Reading a Binder Against a Bacterial CAP Domain, One Round at a Time

Our target is a CAP domain-containing protein from Rhodobacterales, and the chain we look at may be only one domain of it. The binder is a small helical protein of 82 residues. Nobody has measured anything here: the structures and the outcomes are all computed.

The target chain reads: MKIRITAIVATLSLALSACNPSVSNTTGSSETQRLSLGQSVDIAAVGARISALRAGQGLVRPLGHSAALQAAAQAHADDMARTGEFSHRGTNGSTVSSRLRSAGYNACFNAENIAYGQTRIAQVFQDWMSSPGHRRSILAAEATQFGFARNGTYSVLLLGRSC

The binder we start from reads: MSRRRRRIRRLVRQFRAGQIDADTLGRRLHRENRKARYLPPRIEELEIRLINAAFDFAATPDPLSREIYRRIERLMDELLAQ

Modelled complex:
Amino acid sequence: MKIRITAIVATLSLALSACNPSVSNTTGSSETQRLSLGQSVDIAAVGARISALRAGQGLVRPLGHSAALQAAAQAHADDMARTGEFSHRGTNGSTVSSRLRSAGYNACFNAENIAYGQTRIAQVFQDWMSSPGHRRSILAAEATQFGFARNGTYSVLLLGRSC
Amino acid sequence: MSRRRRRIRRLVRQFRAGQIDADTLGRRLHRENRKARYLPPRIEELEIRLINAAFDFAATPDPLSREIYRRIERLMDELLAQ
Repeated sequence: MKIRITAIVATLSLALSACNPSVSNTTGSSETQRLSLGQSVDIAAVGARISALRAGQGLVRPLGHSAALQAAAQAHADDMARTGEFSHRGTNGSTVSSRLRSAGYNACFNAENIAYGQTRIAQVFQDWMSSPGHRRSILAAEATQFGFARNGTYSVLLLGRSC
Repeated sequence: MSRRRRRIRRLVRQFRAGQIDADTLGRRLHRENRKARYLPPRIEELEIRLINAAFDFAATPDPLSREIYRRIERLMDELLAQ
């Protein structure tokens, strides 16, 4: 039994201490967008679910939704759906940290959960809470904000704290 | 049994024999699942759960990975029983 696998773990990073404004990454050519917060996803319901899971462990402050985290999560979900590559590393070589920087999020804390194949968002969260590493990301006391996106059956959750 | 079913069983055997690691199992199962035009719902569910568990195991350091490994074993047993 291989217990000692070199693992791709959600990277916890301290960003450099630059403060930056929140920046939305918009791509609509004829509509300078008001962005929908996740296409078919009810972000308020996701935020409420995360808050309830965290409150059950004594983390009573709800996470705020971040447009920058949302944009980064959507970009990665879109990359995975387009390419069929299921990985924390984007097919252009991007990492969680570089995607956050591209979205204008100066992270003092970040974590990323990804999932494939579930047809219900509730099932995605149930599976993540049954997974020690994914559960640790959702329950990170350092986090103050989130973004959540899907494309097809690929799901991406970003948790962060802006510097 | 189908050629696809034989490929899935081979991947499971290779993993159990230590010939491939969990990351490789997850990636190859994901490719097979993504390519399938139709799967019986129970087989589809088991494959999806196994893919995510294999990825989770590959990403989780010891000793926390032990619970995930037990889940992988159960999922493989259930999948092979289909």

Now the site. At its centre the target shows three aromatic residues, Phe86, Tyr116 and Tyr154. On one side lies a loop running from Gly84 through Glu85 and Ser87 to His88. On the other is a more polar stretch, Ser130 and Ser131, followed by Pro132, Gly133, His134 and Arg136. The binder meets this surface with its helices 2, 3 and 4. In each round we change the current lead, ask what the old side chains were doing, and then look at the prediction.

The first round pairs p.Asp21Tyr with p.Asp56Leu. Binder Asp21 sits in a loop and has no steady contact with the target. Asp56, on helix 3, hydrogen-bonds to target Ser131 and lies against Ser131 and His134. The result is a large predicted loss, and the starting design remains the current lead. The model no longer settles on a placement for the binder, so there are no new contacts to read. Leucine cannot replace the hydrogen bond of Asp56, which may be part of the trouble, though Tyr21 changed too.

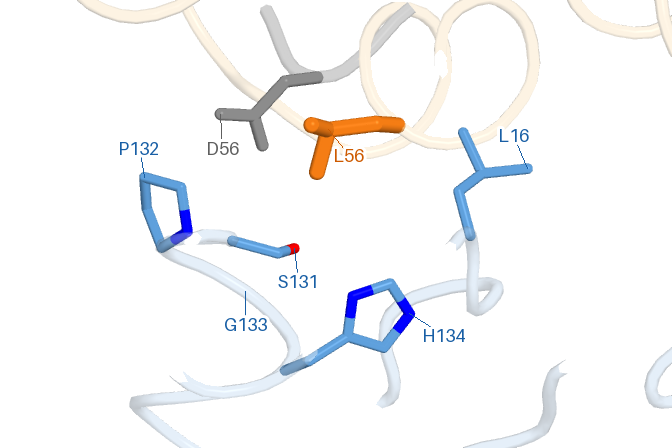
Close-up of p.Asp56Leu, with the old side chain in gray, the new one in orange, and target residues Ser131, Pro132, Gly133 and His134 among those in blue. The close-ups each come from a single predicted structure, whose polar contacts are dashed; the text goes by what most predictions agree on, which may be fewer bonds.

Next come p.Ile51Asp and p.Tyr69Thr. Ile51 is on helix 3, resting against target Phe86 and Tyr116. Tyr69, on helix 4, has no steady contact. Again we see a large predicted loss, and the lead is unchanged. The binder's placement is once more uncertain. A charged aspartate is probably a poor substitute for a nonpolar side chain facing two aromatic rings, but the pair was tested together.

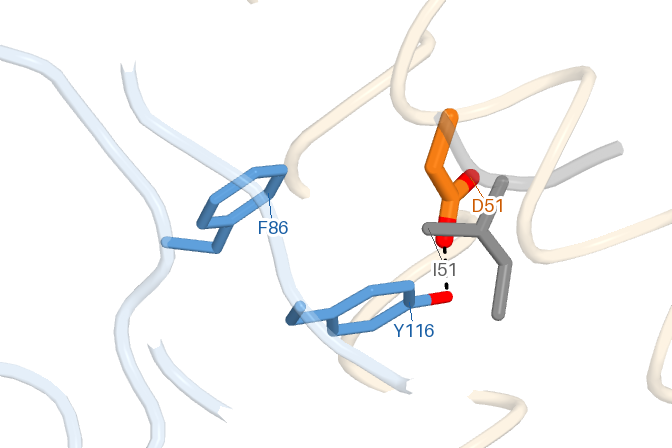
Close-up of p.Ile51Asp beside target residues Phe86 and Tyr116.

The following round takes p.Asn52Asp with p.Ala58His, both on helix 3. The side chain of Asn52 hydrogen-bonds to the backbone of target Tyr116, while Ala58 touches nothing steadily. Here there is essentially no predicted change, and the starting design stays in the lead. The binder shifts a little, and Asp52 now hydrogen-bonds to target Ser131 and His134. His58 still makes no steady contact. Perhaps one set of polar contacts simply stands in for another.

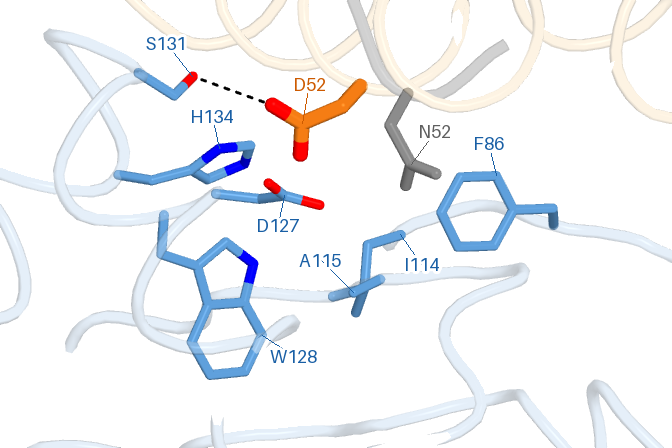
Close-up of p.Asn52Asp, with target residues Ser131 and His134 among those drawn.

Now p.Ile8Leu and p.Ile48Glu. Ile8 is on helix 1, without a steady target contact. Ile48, on helix 3, lies against target Tyr116 and Gly117. This brings a large predicted loss, so the lead does not move. Glu48 still reaches the same two residues in a shifted pose, and binder His30 even gains a hydrogen bond to the backbone of Gly84. So the contact list alone does not explain the drop; a charge placed where a nonpolar side chain had been is one plausible cause.

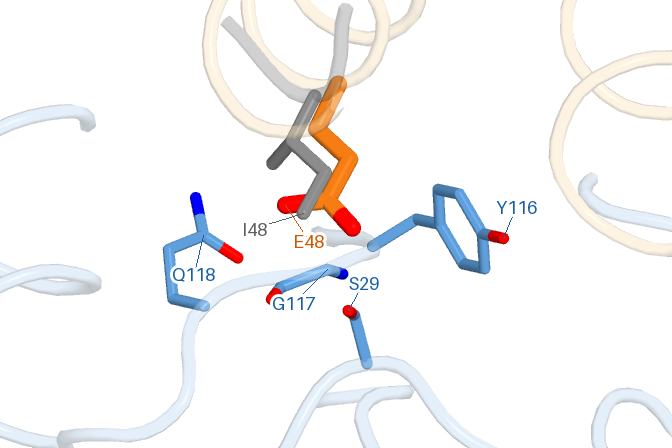
Close-up of p.Ile48Glu near target residues Tyr116, Gly117 and Gln118.

We turn to helix 2 with p.His30Arg, joined by p.Thr60Val in a loop. His30 touches all three central aromatics, Phe86, Tyr116 and Tyr154, and hydrogen-bonds to Tyr154. Thr60 only grazes target Gly133. The prediction is a large loss, and the lead holds. Arg30 keeps the bond to Tyr154 and adds one to the backbone of Gly84, but it no longer rests against Tyr154. Nearby, Asn33 loses its packing against Tyr116 and Arg34 its packing against Gly84. The longer, charged arginine may disturb its neighbors. Val60 grazes Gly133 just as threonine did.

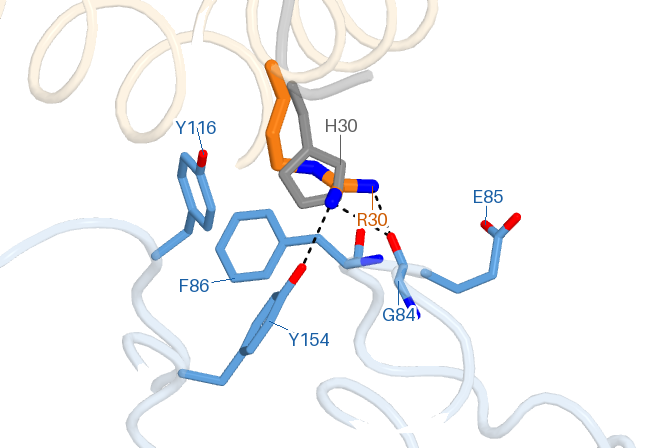
Close-up of p.His30Arg among target residues Gly84, Glu85, Phe86, Tyr116 and Tyr154.

Two asparagines change next: p.Asn33Phe on helix 2 and p.Asn52His on helix 3. Asn33 hydrogen-bonds to target Tyr116 and lies against it; Asn52 bonds to the backbone of that same residue. A large predicted loss follows, and the lead remains the starting design. The model finds no dependable placement. Phenylalanine's side chain cannot hydrogen-bond, which may matter at 33, but the two mutations cannot be separated.

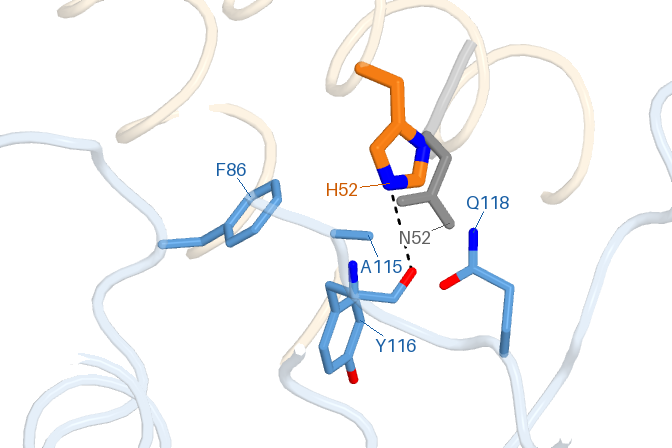
Close-up of p.Asn52His, with target residues Phe86, Ala115, Tyr116 and Gln118.

Position 48 returns with p.Ile48Leu, alongside p.Pro61Met in a loop. Ile48 sits against Tyr116 and Gly117, and Pro61 makes no steady contact. This time it is a predicted loss, though not a large one, and the lead is kept. Leu48 touches the same two target residues, Met61 touches none, and binder Phe55 even picks up Ser87 as the pose shifts. Nothing in these contacts accounts for the result.

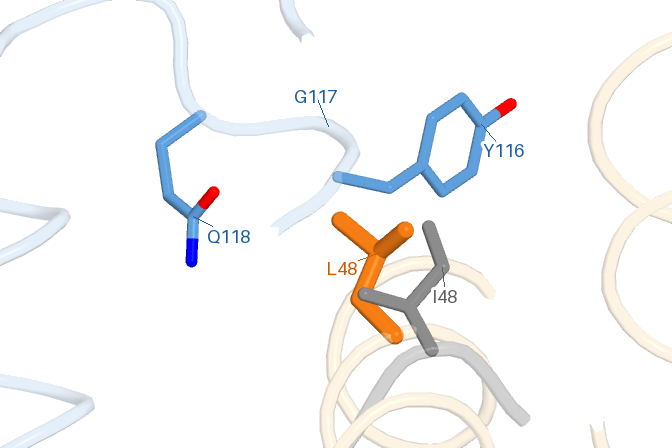
Close-up of p.Ile48Leu near target residues Tyr116, Gly117 and Gln118.

Then p.Asn33His on helix 2 comes with p.Ser65Asp in a loop. We have met Asn33 and its two interactions with Tyr116; Ser65 has no steady contact. We get a large predicted gain, and this double mutant becomes the current lead. His33 still lies against Tyr116 but gives up the hydrogen bond. Asp65 forms a salt bridge with target Arg136, a sensible match of opposite charges. The pose also shifts, bringing a hydrogen bond from Asp23 to Ser87, contact between Arg27 and Ser87, and a salt bridge from Arg31 to Glu85. Which mutation deserves the credit is not settled.

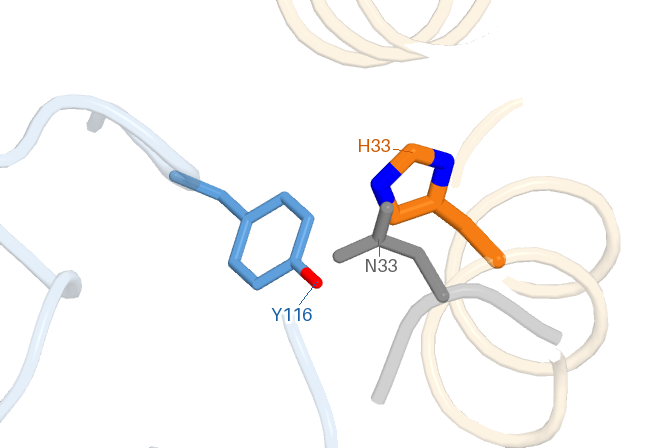
Close-up of p.Asn33His at target residue Tyr116.

On this new lead we try p.Ile48Asn and p.Ile68Leu. In the shifted pose Ile48 only grazes Tyr116, while Ile68, on helix 4, rests against target Pro132. The outcome is a large predicted loss, and the lead stands. Asn48 now grazes the target's Arg4 and Ile5, and Leu68 stays on Pro132. Asp56 gains contact with Ser131, but Asn52 loses its bond to the Tyr116 backbone, Phe55 leaves His88, and Arg71 leaves Ser131. Swapping nonpolar isoleucine for polar asparagine may contribute to the shift.

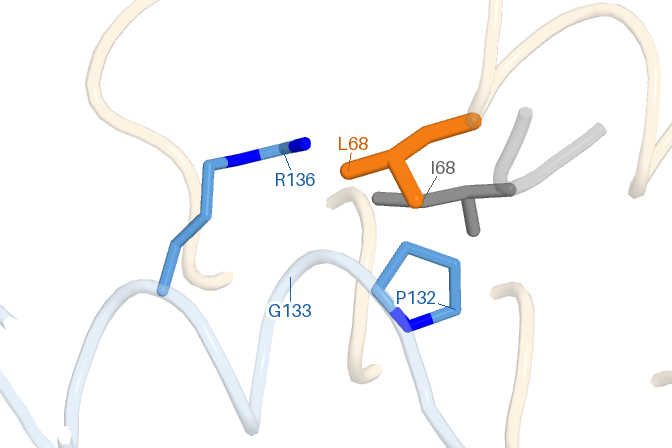
Close-up of p.Ile68Leu near target residues Pro132, Gly133 and Arg136.

Helix 3 next, with p.Phe55Met and p.Phe57Lys. Phe55 lies against target Phe86, Ser87, His88 and Ile114, and its backbone hydrogen-bonds to His88. Phe57 has no steady contact. This is a predicted gain, and the new version takes over as the current lead. Met55 keeps Phe86, Ser87 and Ile114 but loses both links to His88; His30 adds contact with Gly84. Lys57 still touches nothing. Methionine is nonpolar and flexible, so it can plausibly serve this patch, yet the contacts do not show why it should do better.

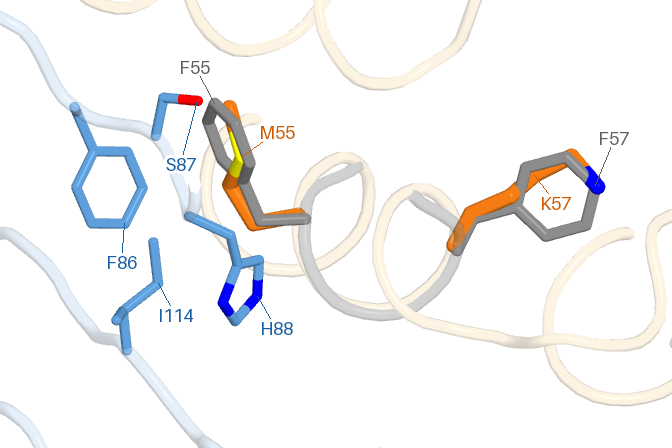
Close-up of p.Phe55Met and p.Phe57Lys, with target residues Phe86, Ser87, His88 and Ile114.

What about the acids facing Arg136? The round combines p.Asp65Pro and p.Glu67Arg. Asp65 and Glu67, the latter on helix 4, both form salt bridges with that target arginine, and Glu67 also rests against Pro132. We see a large predicted loss, and the lead stays put. Pro65 has no steady contact, and Arg67 keeps only Pro132. Asp56 gains contact with Ser131, while Ala59 loses His88. Removing two negative charges and adding a positive one opposite an arginine is a likely reason.

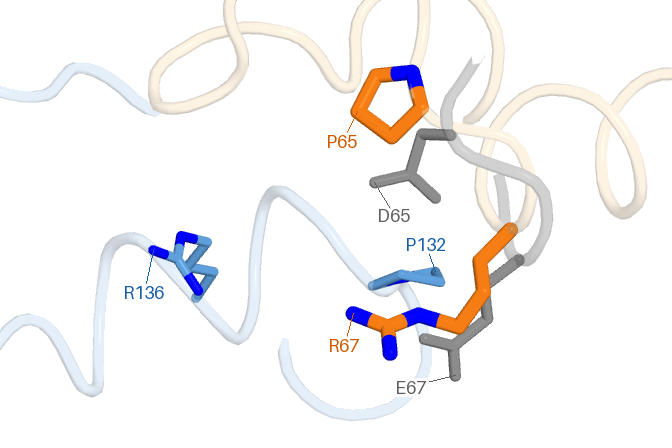
Close-up of p.Asp65Pro and p.Glu67Arg facing target residues Pro132 and Arg136.

A gentler change at 67 follows, p.Glu67Gln, together with p.Arg71Glu. Arg71, also on helix 4, hydrogen-bonds to target Ser131 and lies against it. The model gives a predicted loss, and the lead is retained. Gln67 still rests on Pro132 without the salt bridge to Arg136, and Glu71 has no steady contact. The lost polar and charged interactions probably count, though we cannot divide the effect between the two positions.

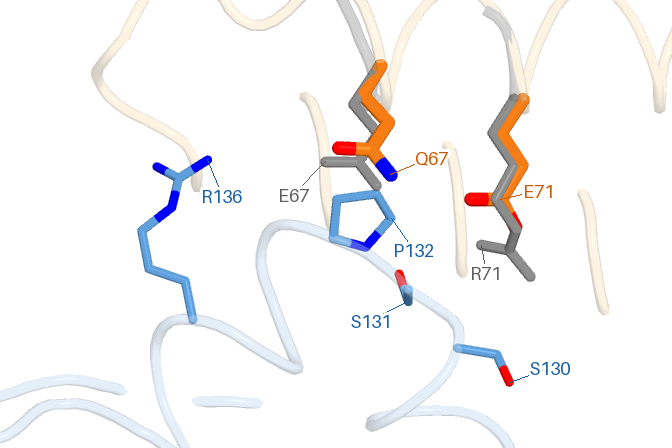
Close-up of p.Glu67Gln and p.Arg71Glu, with target residues Ser130, Ser131, Pro132 and Arg136.

Larger side chains arrive with p.Asn52Trp and p.Met55Arg. Asn52 holds the backbone of Tyr116, and Met55 covers Phe86, Ser87 and Ile114. Another large predicted loss, with the lead unchanged. The placement becomes unreliable, so no new contacts can be trusted. Tryptophan's bulk and arginine's charge are both reasonable suspects.

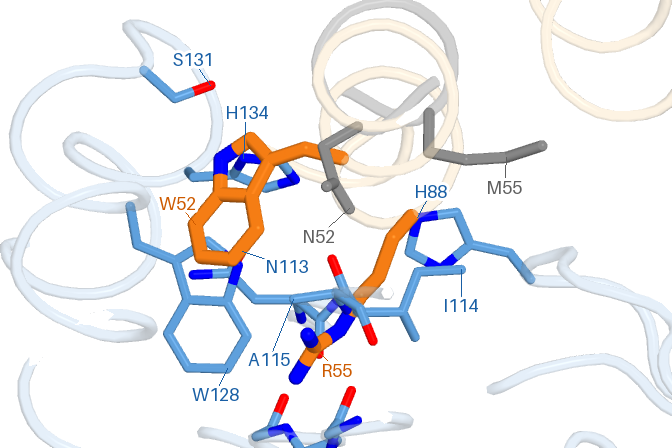
Close-up of p.Asn52Trp and p.Met55Arg, laid onto the earlier design's pose, with target residues His88, Ile114, Ala115 and Ser131 among those drawn.

Now p.Ile51Phe meets a second trial of p.Asp56Leu. Ile51 rests on Phe86 and Tyr116. Asp56 has become busier in this lead: it hydrogen-bonds to Ser131 and to the backbone of Gly133 and His134, and lies against the latter two. The prediction is a large loss, and the lead survives. Again the binder has no settled placement. Leucine's inability to hydrogen-bond fits both outcomes at 56, but each time another mutation came along.

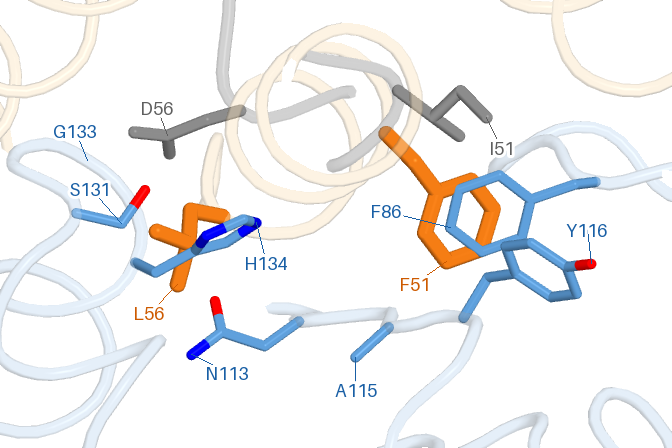
Close-up of p.Ile51Phe and p.Asp56Leu, laid onto the earlier design's pose, with target residues Phe86, Tyr116, Ser131, Gly133 and His134 among those drawn.

Helix 3 again: p.Met55Ile and p.Ala59His. Met55 has the contacts we just listed, and Ala59 lies against target His88. The result is a predicted loss, leaving the lead in place. Ile55 keeps Phe86 and Ile114 but not Ser87, while His59 still touches His88. There are gains, from Arg34 to Tyr116, Asn52 to Ala115 and Asp56 to Ser131. Against them, Asp23 and Arg27 both lose Ser87, and His30 loses its bond to the Gly84 backbone. The weakened polar contacts around that loop may outweigh the gains.

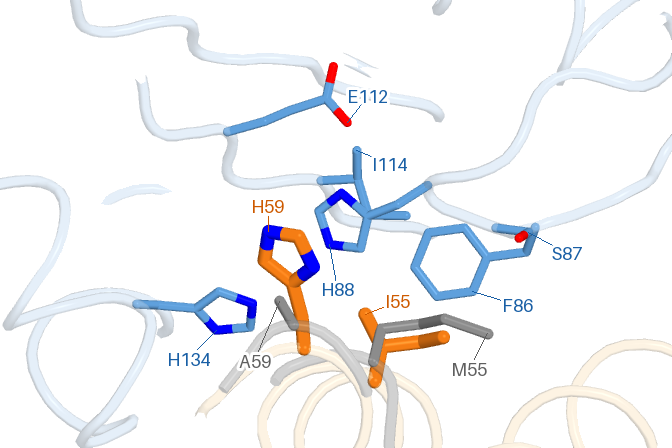
Close-up of p.Met55Ile and p.Ala59His, with target residues Phe86, Ser87, His88 and Ile114 among those drawn.

Here p.His30Tyr joins p.Asn52Asp, which we saw earlier on the starting design. His30 now touches Gly84 as well as the three aromatics, and bonds to Tyr154 and to the Gly84 backbone. Asn52 still holds the Tyr116 backbone. This gives a large predicted loss, and the lead is not replaced. Tyr30 keeps the aromatics and the Tyr154 bond but loses Gly84 entirely. Asp52 only grazes Ser131 and His134, and Ile48 loses Gly117. Fewer hydrogen bonds to the target's backbone may explain part of the drop.

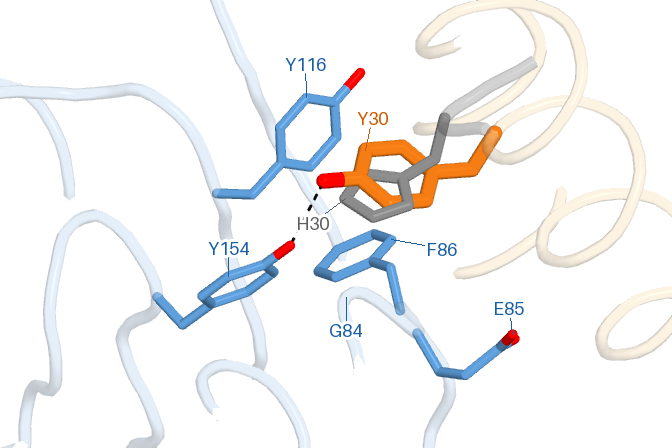
Close-up of p.His30Tyr among target residues Gly84, Glu85, Phe86, Tyr116 and Tyr154.

The next pair is p.Lys57Leu and p.Ala59Gly. Lys57 has no steady contact, and Ala59 rests against His88. We find a predicted gain, and this version becomes the current lead. Leu57 still touches nothing, and Gly59 merely grazes His88. Meanwhile the backbone of Met55 hydrogen-bonds to His88 and Ile68 reaches Gly133, though Ile48 loses Gly117. Glycine's small size may allow a closer approach here, but Leu57 could also contribute.

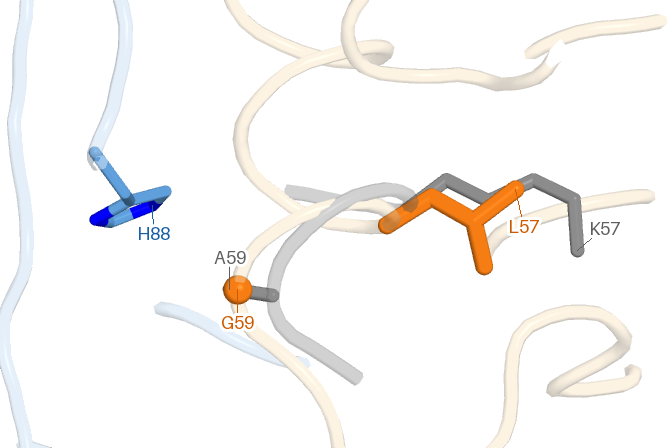
Close-up of p.Lys57Leu and p.Ala59Gly near target residue His88.

One more round tests p.His30Asn with p.Met55His. His30 has the full set of contacts described above; Met55 covers Phe86, Ser87 and Ile114, with its backbone bonded to His88. It is a predicted loss, and the lead is kept. Asn30 holds on to Phe86 and Tyr116 only, losing Gly84, Tyr154 and both hydrogen bonds. His55 keeps Met55's contacts and adds a bond to the Phe86 backbone. Arg27 gains a salt bridge with Glu85, and Arg34 gains Tyr116. The smaller asparagine probably covers too little of the site.

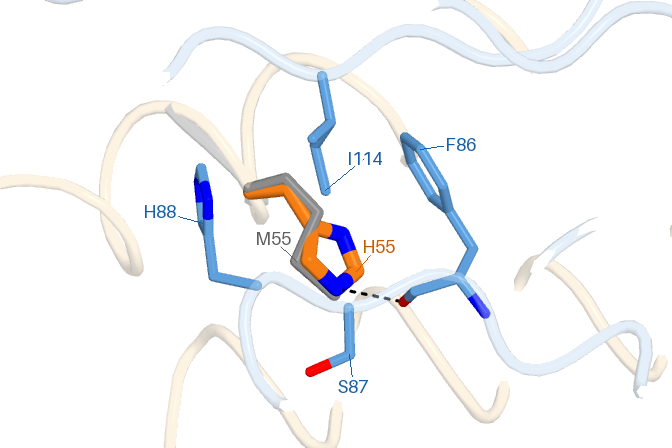
Close-up of p.Met55His, with target residues Phe86, Ser87, His88 and Ile114.

That was the last round, so the best design overall is the one carrying p.Asn33His, p.Phe55Met, p.Phe57Leu, p.Ala59Gly and p.Ser65Asp. Relative to the start it represents a large predicted gain, and the model is confident about its interface.

The final binder reads: MSRRRRRIRRLVRQFRAGQIDADTLGRRLHREHRKARYLPPRIEELEIRLINAAMDLAGTPDPLDREIYRRIERLMDELLAQ

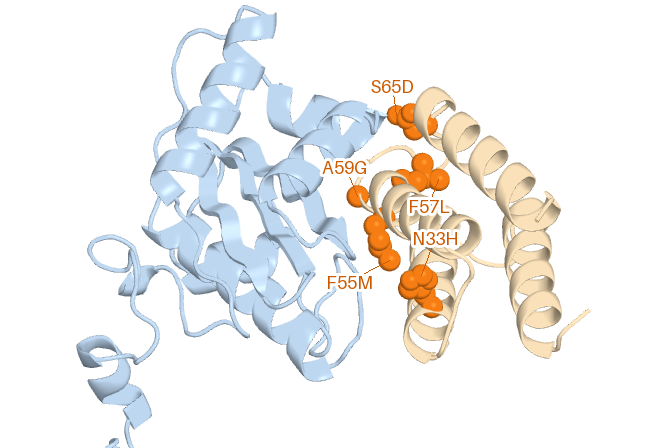
The whole final complex, with the target in pale blue, the binder in pale orange, and the side chains that differ from the start as orange spheres.

So what does this target want from a binder? At the aromatic centre, the predictions favor histidine at 30, where arginine, tyrosine and asparagine all came with losses, and isoleucine at 51, where aspartate and phenylalanine did. Position 55 favors methionine; isoleucine, arginine and histidine fared worse in their pairs. Isoleucine at 48 is also worth keeping, even though its contact is slight and unexplained.

Around that centre, the site calls for polar partners. Asparagine at 52 suits the Tyr116 backbone, although aspartate was neutral once. Aspartate at 56 serves the stretch from Ser131 to His134. Acids at 65 and 67 face Arg136, and arginine at 71 meets Ser131. Histidine at 33 and a small residue at 59 appear in winning pairs, so their own shares remain open.

What the predictions advise against is charge beside the aromatics, a nonpolar side chain in place of Asp56, and positive charge opposite Arg136. Since every round changed two residues at once, single mutations would be the natural way to test each of these lessons.